Designing a minibinder for a Microbacterium single-stranded DNA-binding protein

How does a small helical protein hold on to a surface where oily and polar groups lie side by side? The site on this target, a single-stranded DNA-binding protein from Microbacterium, is made of strands and loops that mix a phenylalanine and a proline with threonines, charged side chains and backbone groups. A binder must cover the nonpolar parts while compensating polar atoms for the water they lose.

Target: MTGETVITVVGNLTADPELRYTQNGLPVANFTIASTPRTFDRQANEWKDGEPLFLRASVWRDFAEHVTGSLSKGARVVATGRLKQRSYQDREGNNRTSIELEIDEIGPSLRYAKAQVTRAAAAGGTRQAQQPAAEQWATPSSNEQAWTAGGSYGDDTPF

Starting binder, 72 residues: SSENERMYYAIFERHVSWYGKRKDKDGLYEVFSIFFDGFKDPEEYRRFKRHAKRFAKKNGLLDYFMEYLREN

Here is the predicted structure of the unmutated complex.
Amino acid sequence: MTGETVITVVGNLTADPELRYTQNGLPVANFTIASTPRTFDRQANEWKDGEPLFLRASVWRDFAEHVTGSLSKGARVVATGRLKQRSYQDREGNNRTSIELEIDEIGPSLRYAKAQVTRAAAAGGTRQAQQPAAEQWATPSSNEQAWTAGGSYGDDTPF
Amino acid sequence: SSENERMYYAIFERHVSWYGKRKDKDGLYEVFSIFFDGFKDPEEYRRFKRHAKRFAKKNGLLDYFMEYLREN
């Protein structure tokens, strides 16, 4: 109903995310996703690489800090978000249009890798930036046995 | 991590190969620019540069690669 174009992209980061803060202190992280599509070639009866896609992406707020702390150059990711067209003038004064992705969700692709997940500090202004403890929650020692928490944030239910 | 580095090198090779087979200079330069801009550590940059040069030479793209380096 909103008319937004939502897409899913799979690709690799071409650089570490760049974390920046606006004048009002709002975090934003920027990065580029390089996607190499595969196309089935019926004559050769095999999959072949298609033309590469480079997609600039941004993520906002606390999510930006989590992404910057989690993903690095070369990481393969799965991302979904909303395409935005931006108009600007280049250094030569020409009007240009770019298509960028505002990230709604992003995570490491596990197709070729394993991942460990560290729970982020509770939202809501934990001002005491406690040093991260060892973040080994791959261990199923949680009292909820993974999914009993129903996703309530405030009760510290683990994954 | 070394896993991320291997993936980065592999993706670079796939992109270069796609444009290289087509002799697409603008596409090659875009790939070179994007991937080389991903480095902050000089040692990582030099290591990647050596790899990229070897790969370009092996695939008949050395002239494109060297011209890119001279202009950037």

At the start, binder helix 1 runs from target S72 and G74, past target N12 and T36, to target P52. Helix 2 covers target F54, while the following loop and helix 3 meet target K73.

All structures and outcomes here are computed, so experiments might tell a different story. Each candidate is built from and compared with the reference, the best design so far. Residues belong to the binder unless introduced as the target's.

1. M7 and Y19 in helix 1 touch target R76 and target E51 and P52, respectively, and E30 in helix 2 meets target F54. What does M7L+Y19P+E30Q do? Prediction: The candidate ranks far lower and has no reliable docked position. Proline probably disrupts helix 1, though its effect is not isolated. The starting design remains the reference.

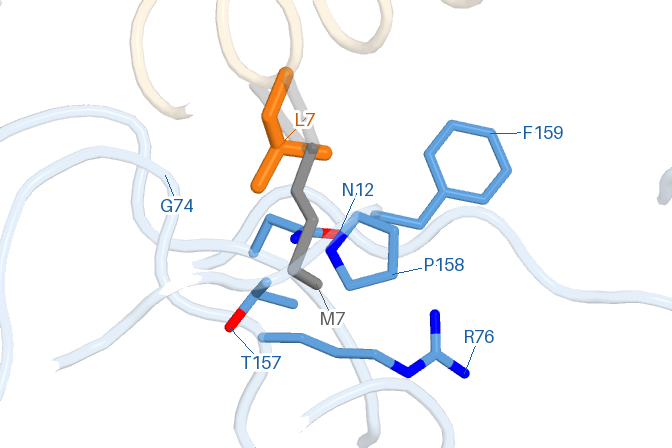
M7L near target N12, G74 and R76, with the old side chain gray, the new one orange and target residues blue. The close-ups each come from a single predicted structure, whose polar contacts are dashed; the text follows the consensus of the predictions, so the two can differ.

2. H15 in helix 1 hydrogen-bonds to target T36 and lies against target P52 and F54. E30 also touches target F54, and loop residue F39 touches target K73. How does H15N+E30F+F39L fare? Prediction: It ranks about level and is not kept. N15 retains the hydrogen bond, and F30 and L39 keep their predecessors' partners. That may be enough, although W18 and G38 lose hydrogen bonds and F35 leaves target F54.

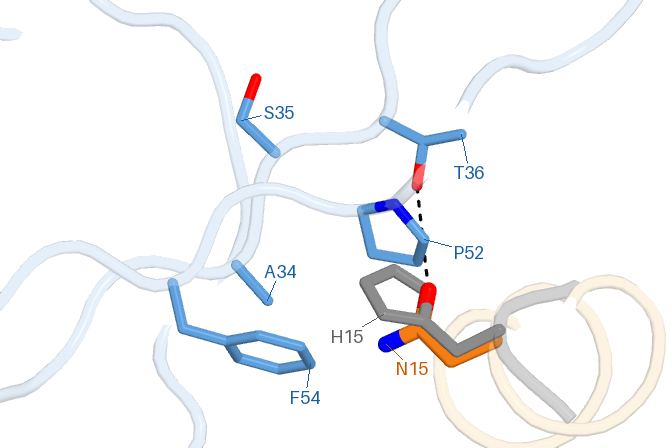
H15N beside target T36, P52 and F54.

3. E3, early in helix 1, grazes target Y112 and A113, while F35 in helix 2 rests on target F54. What follows from E3D+F35L? Prediction: Predicted binding is essentially unchanged, and the reference stays. D3 makes no lasting contact, L35 meets target T14 instead, and G38 loses its bond to target K73. Leucine seems an adequate nonpolar substitute here.

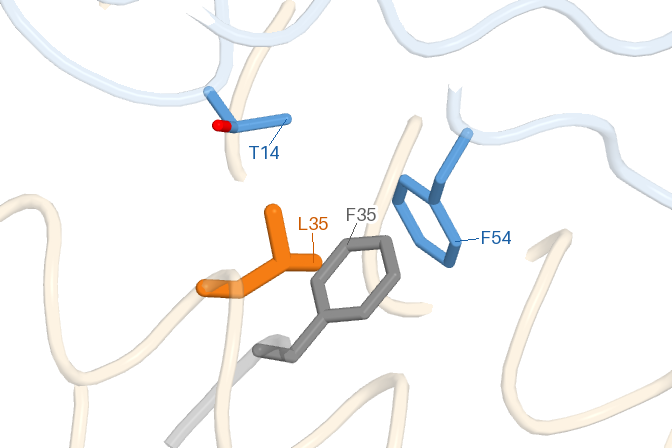
F35L with target T14 and F54.

4. In the loop, the G38 backbone hydrogen-bonds to target K73, which F39 also touches. What is the effect of G38N+F39M? Prediction: Predicted binding is sharply reduced, and the binder cannot be placed with confidence. The loop may need a backbone shape that glycine adopts easily, but M39 could contribute too.

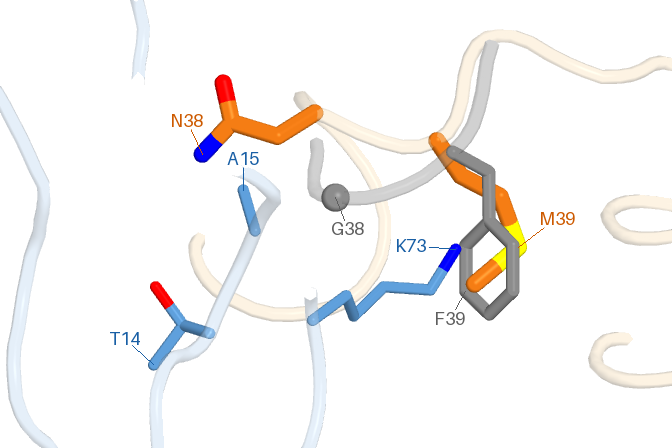
G38N+F39M overlaid on the earlier pose, near target T14, A15 and K73.

5. E3 only skims target Y112 and A113, V31 in helix 2 touches target F54, and K49 in helix 3 has no lasting partner. Where does E3Y+V31A+K49L rank? Prediction: Higher, and it becomes the reference. Y3 lies against target Y112 and A113, A31 still reaches target F54, and L49 stays off the interface. N4 gains a hydrogen bond to the backbone of target K73, and H15 gains contact with target A34. The aromatic ring plausibly extends the interface, but the three mutations share the credit.

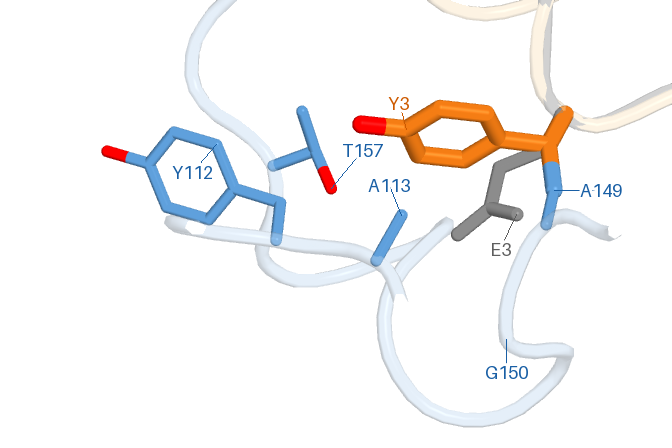
E3Y near target Y112 and A113, with the old binder overlaid on the new pose.

6. R14 in helix 1 forms a salt bridge with target D49, and both it and H15 hydrogen-bond to target T36. E44 in helix 3 pairs with target K73. What happens with R14I+H15Y+E44F? Prediction: The candidate ranks much lower. I14 hardly reaches the target, Y15 bonds to the backbone of target S35 and L53, and F44 leans on target K73. New contacts, including others from Y8, D37 and K40, apparently cannot offset the lost salt bridges or the added bulk at position 15.

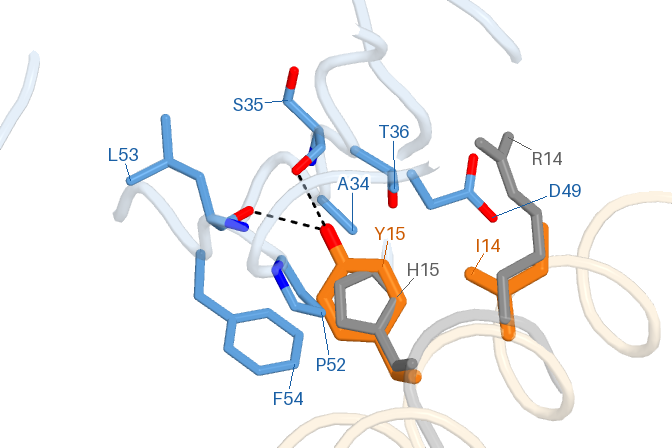
R14I+H15Y among target S35, T36, D49 and L53.

7. M7 touches target R76. Its helix 1 neighbor Y8 lies on target T14, K73 and G74 and hydrogen-bonds to the backbone of target T14. What does M7Q+Y8F bring? Prediction: Predicted binding is improved, giving a new reference. Q7 hydrogen-bonds to target N12, F8 stays against target T14 and K73, and F35 gains target T14. The new bond and packing may together outweigh the loss of the tyrosine's bond and of contacts from Y3 to target Y112 and from N4 to target K73.

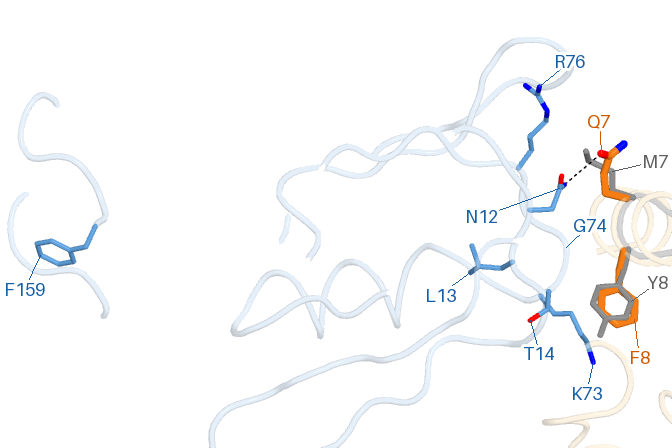
M7Q+Y8F with target N12, T14, K73 and R76.

8. F8 covers target T14 and K73, while H15 bonds to target T36 and touches target A34, P52 and F54. How does F8E+H15Y compare? Prediction: It ranks far below the reference. E8 forms a salt bridge with target K73, but E44 loses its own. Y15 again bonds to the backbone of target S35 and L53, and R14 loses its bond to target T36. Giving up a ring merely to move a salt bridge may be costly, as may the larger residue at 15.

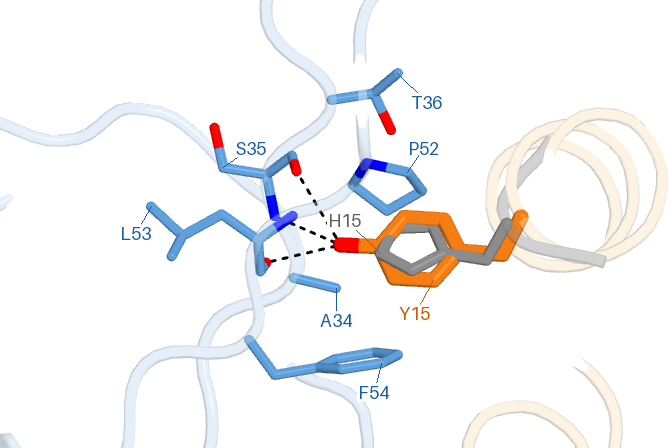
H15Y beside target S35, T36, L53 and F54.

9. H15 bonds to target T36, and W18, a turn along helix 1, spans target D49 through P52. What comes of H15V+W18Q? Prediction: The ranking hardly moves, so the reference stands. V15 keeps contact with target P52 and F54. Q18 touches target P52 and bonds to the backbone of target G50, while R22 pairs with target E51. New polar contacts may compensate for the smaller side chains.

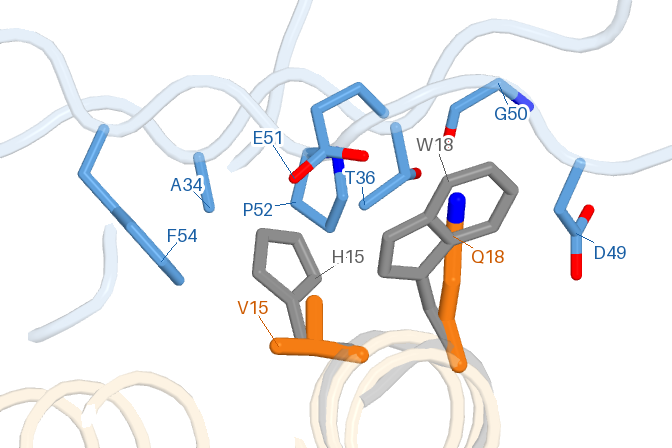
H15V+W18Q near target G50, E51, P52 and F54.

10. I11 in helix 1 touches target N12, whereas S2 in helix 1 and A56 in helix 3 have no lasting target contact. What does S2D+I11A+A56I do? Prediction: This candidate ranks higher and takes over as the reference. A11 still touches target N12, and D2 and I56 remain off the interface. R14 now hydrogen-bonds to target N12, giving up its bonds to target T36 and D49 but escaping the like charge of target R38. Y3 regains target Y112, and F8 reaches target G74. Alanine may make room for R14, though the other mutations could act indirectly.

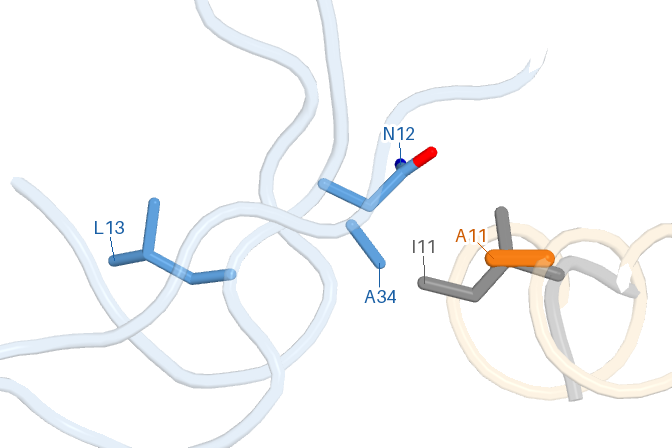
I11A with target N12, L13 and A34.

11. Q7 bonds to target N12, Y19 touches target P52, and F35 contacts target T14, A34 and F54. How does Q7M+Y19T+F35L fare? Prediction: Predicted binding is greatly reduced, with no trustworthy arrangement of the complex. Earlier designs dock with M7 or L35, so suspicion falls on T19, which is short and poorly suited to a helix. Removing the Q7 amide may add to the cost.

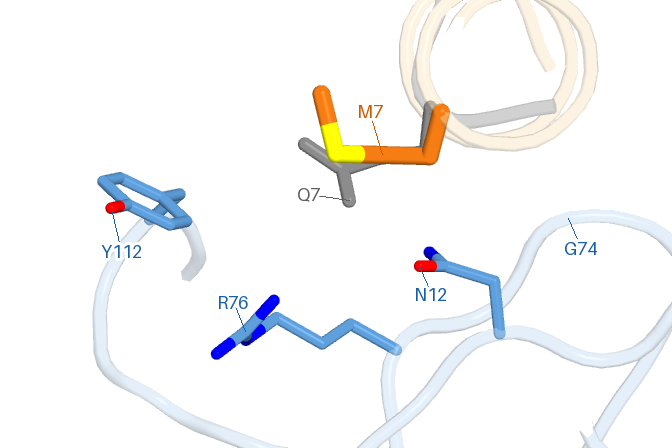
Q7M near target N12, G74 and R76.

12. H15 now bonds to the backbone of target L53 and, with Y19 and F35, covers target A34, P52 and F54. Where does H15K+Y19F+F35V rank? Prediction: Far lower, and its placement is uncertain. A charge at 15 and a smaller side chain at 35 probably suit this nonpolar patch poorly, and the missing hydroxyl at 19 may also matter.

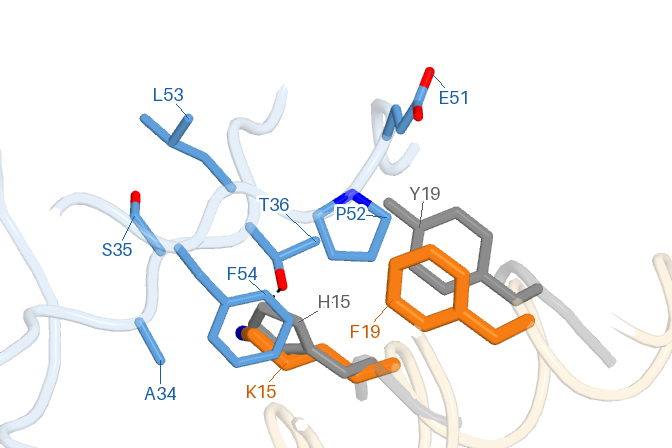
H15K+Y19F beside target A34, P52, L53 and F54.

13. N4 in helix 1 bonds to target S72, H15 bonds to target L53, and E30 touches target F54. What results from N4D+H15Y+E30D? Prediction: The candidate ranks much lower. D4 keeps its bond and Y15 bonds to the backbone of target S35 and L53, but D30 and A31 lose target F54, and F35 loses target A34. Tyrosine may crowd helix 2 away here, although it never appears as a lone mutation.

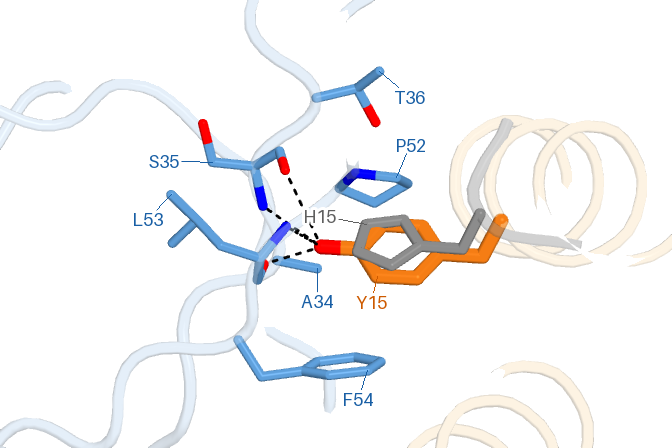
H15Y among target A34, S35, L53 and F54.

14. Q7 bonds to target N12, W18 lies along target G50 through P52 with a hydrogen bond to their backbone, and A31 touches target F54. What about Q7D+W18K+A31V? Prediction: Predicted binding is strongly reduced, and no dependable pose emerges. The starting design accommodates V31, so the new charges at 7 and 18 are likelier causes.

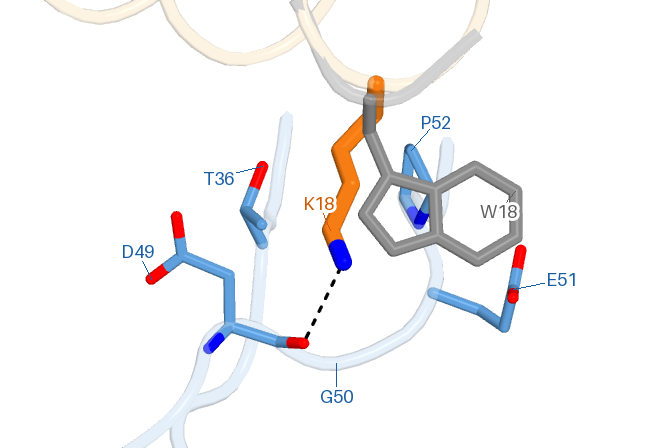
W18K with target D49, G50, E51 and P52.

15. Y3 rests on target Y112 and A113, Y19 touches target P52, and E44 pairs with target K73. How does Y3Q+Y19R+E44L compare? Prediction: It falls far below the reference. Q3 touches target Y112 and bonds to its backbone, and R19 still meets target P52, but L44 has no lasting partner and R14 loses target N12. Added hydrogen bonds seem a poor exchange for the rings and the salt bridge.

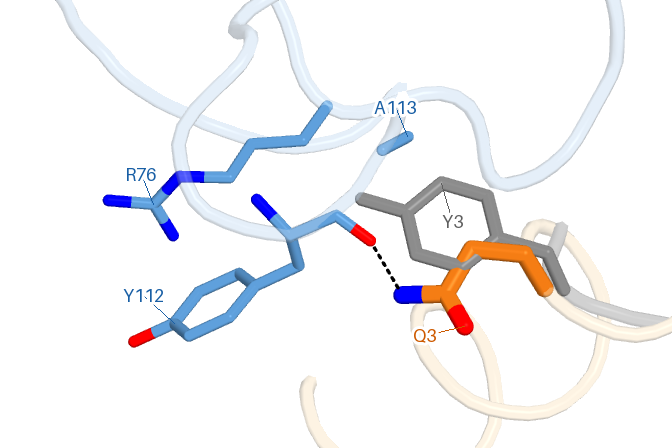
Y3Q near target R76, Y112 and A113.

16. N4 bonds to target S72 and touches target G74 and A75, while Q7 bonds to target N12. What is the effect of N4H+Q7R? Prediction: Predicted binding is much reduced. H4 preserves the asparagine's contacts, but R7 only brushes target N12 and G74. R14 also loses its bond to target N12, and F35 leaves target A34. Arginine may be unwelcome near the positive charges of R14 and target R76.

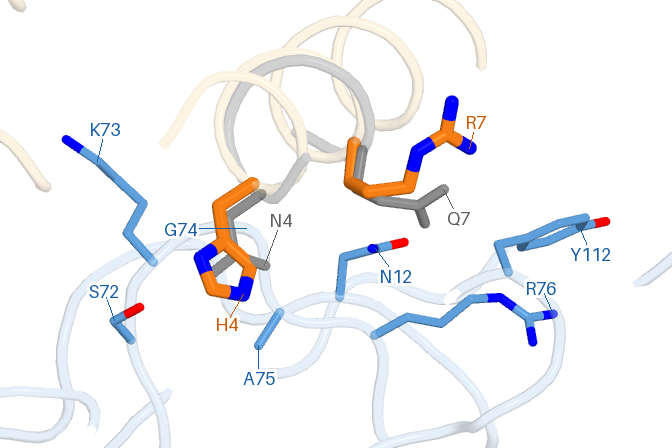
N4H+Q7R beside target N12, S72, G74 and R76.

17. N4 and W18 hydrogen-bond to target S72 and G50, respectively, and G38 lightly skirts target T14, A15 and K73. What does N4E+W18F+G38A do? Prediction: It ranks far lower, without a credible docked structure. Phenylalanine cannot donate the hydrogen bond that tryptophan or glutamine can, and alanine may strain the loop, but no contacts are available to separate these effects from that of E4.

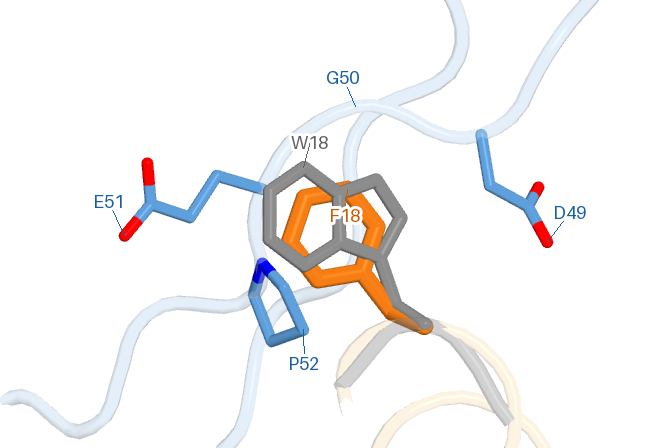
W18F with target D49, G50, E51 and P52.

18. Y19 meets target P52, F35 covers target T14, A34 and F54, and E44 pairs with target K73. How does Y19P+F35W+E44L fare? Prediction: Predicted binding is heavily reduced, and the binding position is unresolved. A proline in helix 1, a bulkier ring in helix 2 and the removal of a paired charge are all plausible causes.

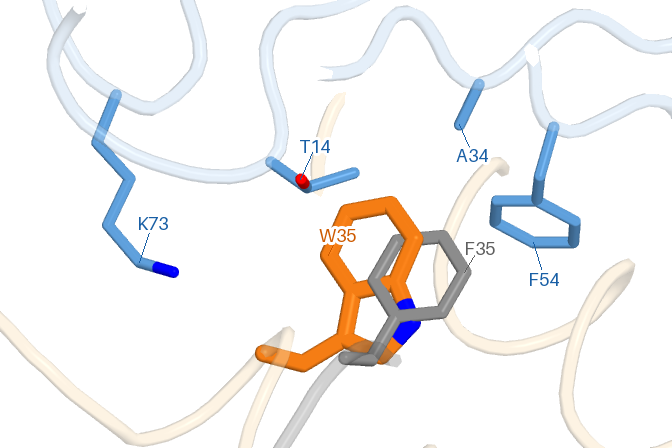
F35W near target T14, A34, F54 and K73.

19. I34 in helix 2 contacts target T14 and F54, and E44 forms its salt bridge with target K73. Where does I34R+E44K rank? Prediction: Much lower, leaving the reference in place. R34 keeps only target F54, which A31 no longer reaches, and K44 makes no lasting contact. The likely costs are poorer nonpolar packing and a positive charge where target K73 had a negative partner.

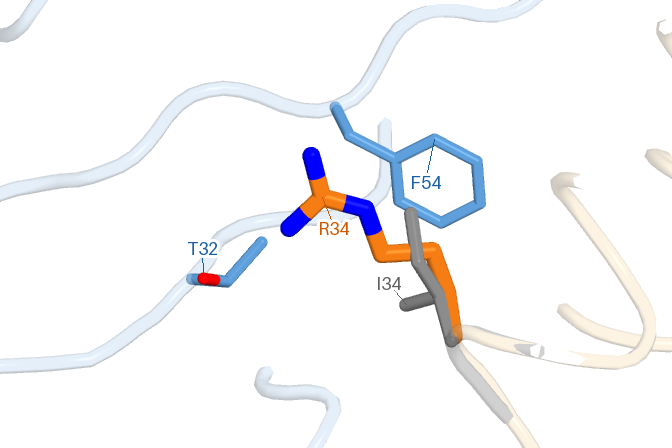
I34R near target T32 and F54, with the old binder overlaid on the new pose.

The best design overall is candidate 10, which ranks far higher than the start and has a confidently predicted interface. It carries S2D+E3Y+M7Q+Y8F+I11A+V31A+K49L+A56I, accumulated from candidates 5, 7 and 10.

Final binder: SDYNERQFYAAFERHVSWYGKRKDKDGLYEAFSIFFDGFKDPEEYRRFLRHAKRFIKKNGLLDYFMEYLREN

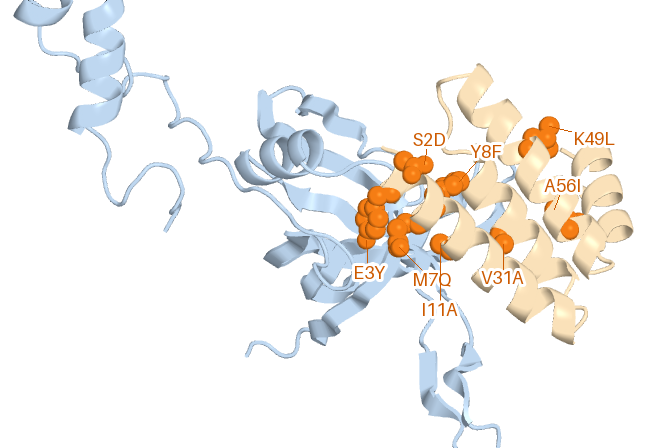
The final complex, with the target pale blue, the binder pale orange and side chains that differ from the start as orange spheres.

What does this target want from a binder? The predictions favor a helix 1 that combines aromatic packing with well-placed hydrogen bonds. Y3 covers target Y112 and A113, F8 covers target T14, K73 and G74, and W18 and Y19 lie against target P52. Neutral amides at 4 and 7 bond to target S72 and N12, and a small residue at 11 goes with a further bond from R14 to target N12. Position 15 suits a compact, uncharged side chain: histidine, with asparagine and valine tolerated in the combinations tried. Position 18 appears to prefer an uncharged hydrogen-bond donor. On helix 2, the favored set is a small residue at 31 and larger nonpolar ones at 34 and 35, covering target F54 and T14. An acid at 44 pairs with target K73.

The predictions disfavor candidates with tyrosine or lysine at 15, a charge at 7, 8 or 34, or a replacement for N4, Y19, G38 or E44, even when new hydrogen bonds form. Because every candidate combines mutations, these preferences are inferences about individual positions, firmest where the same pattern recurs.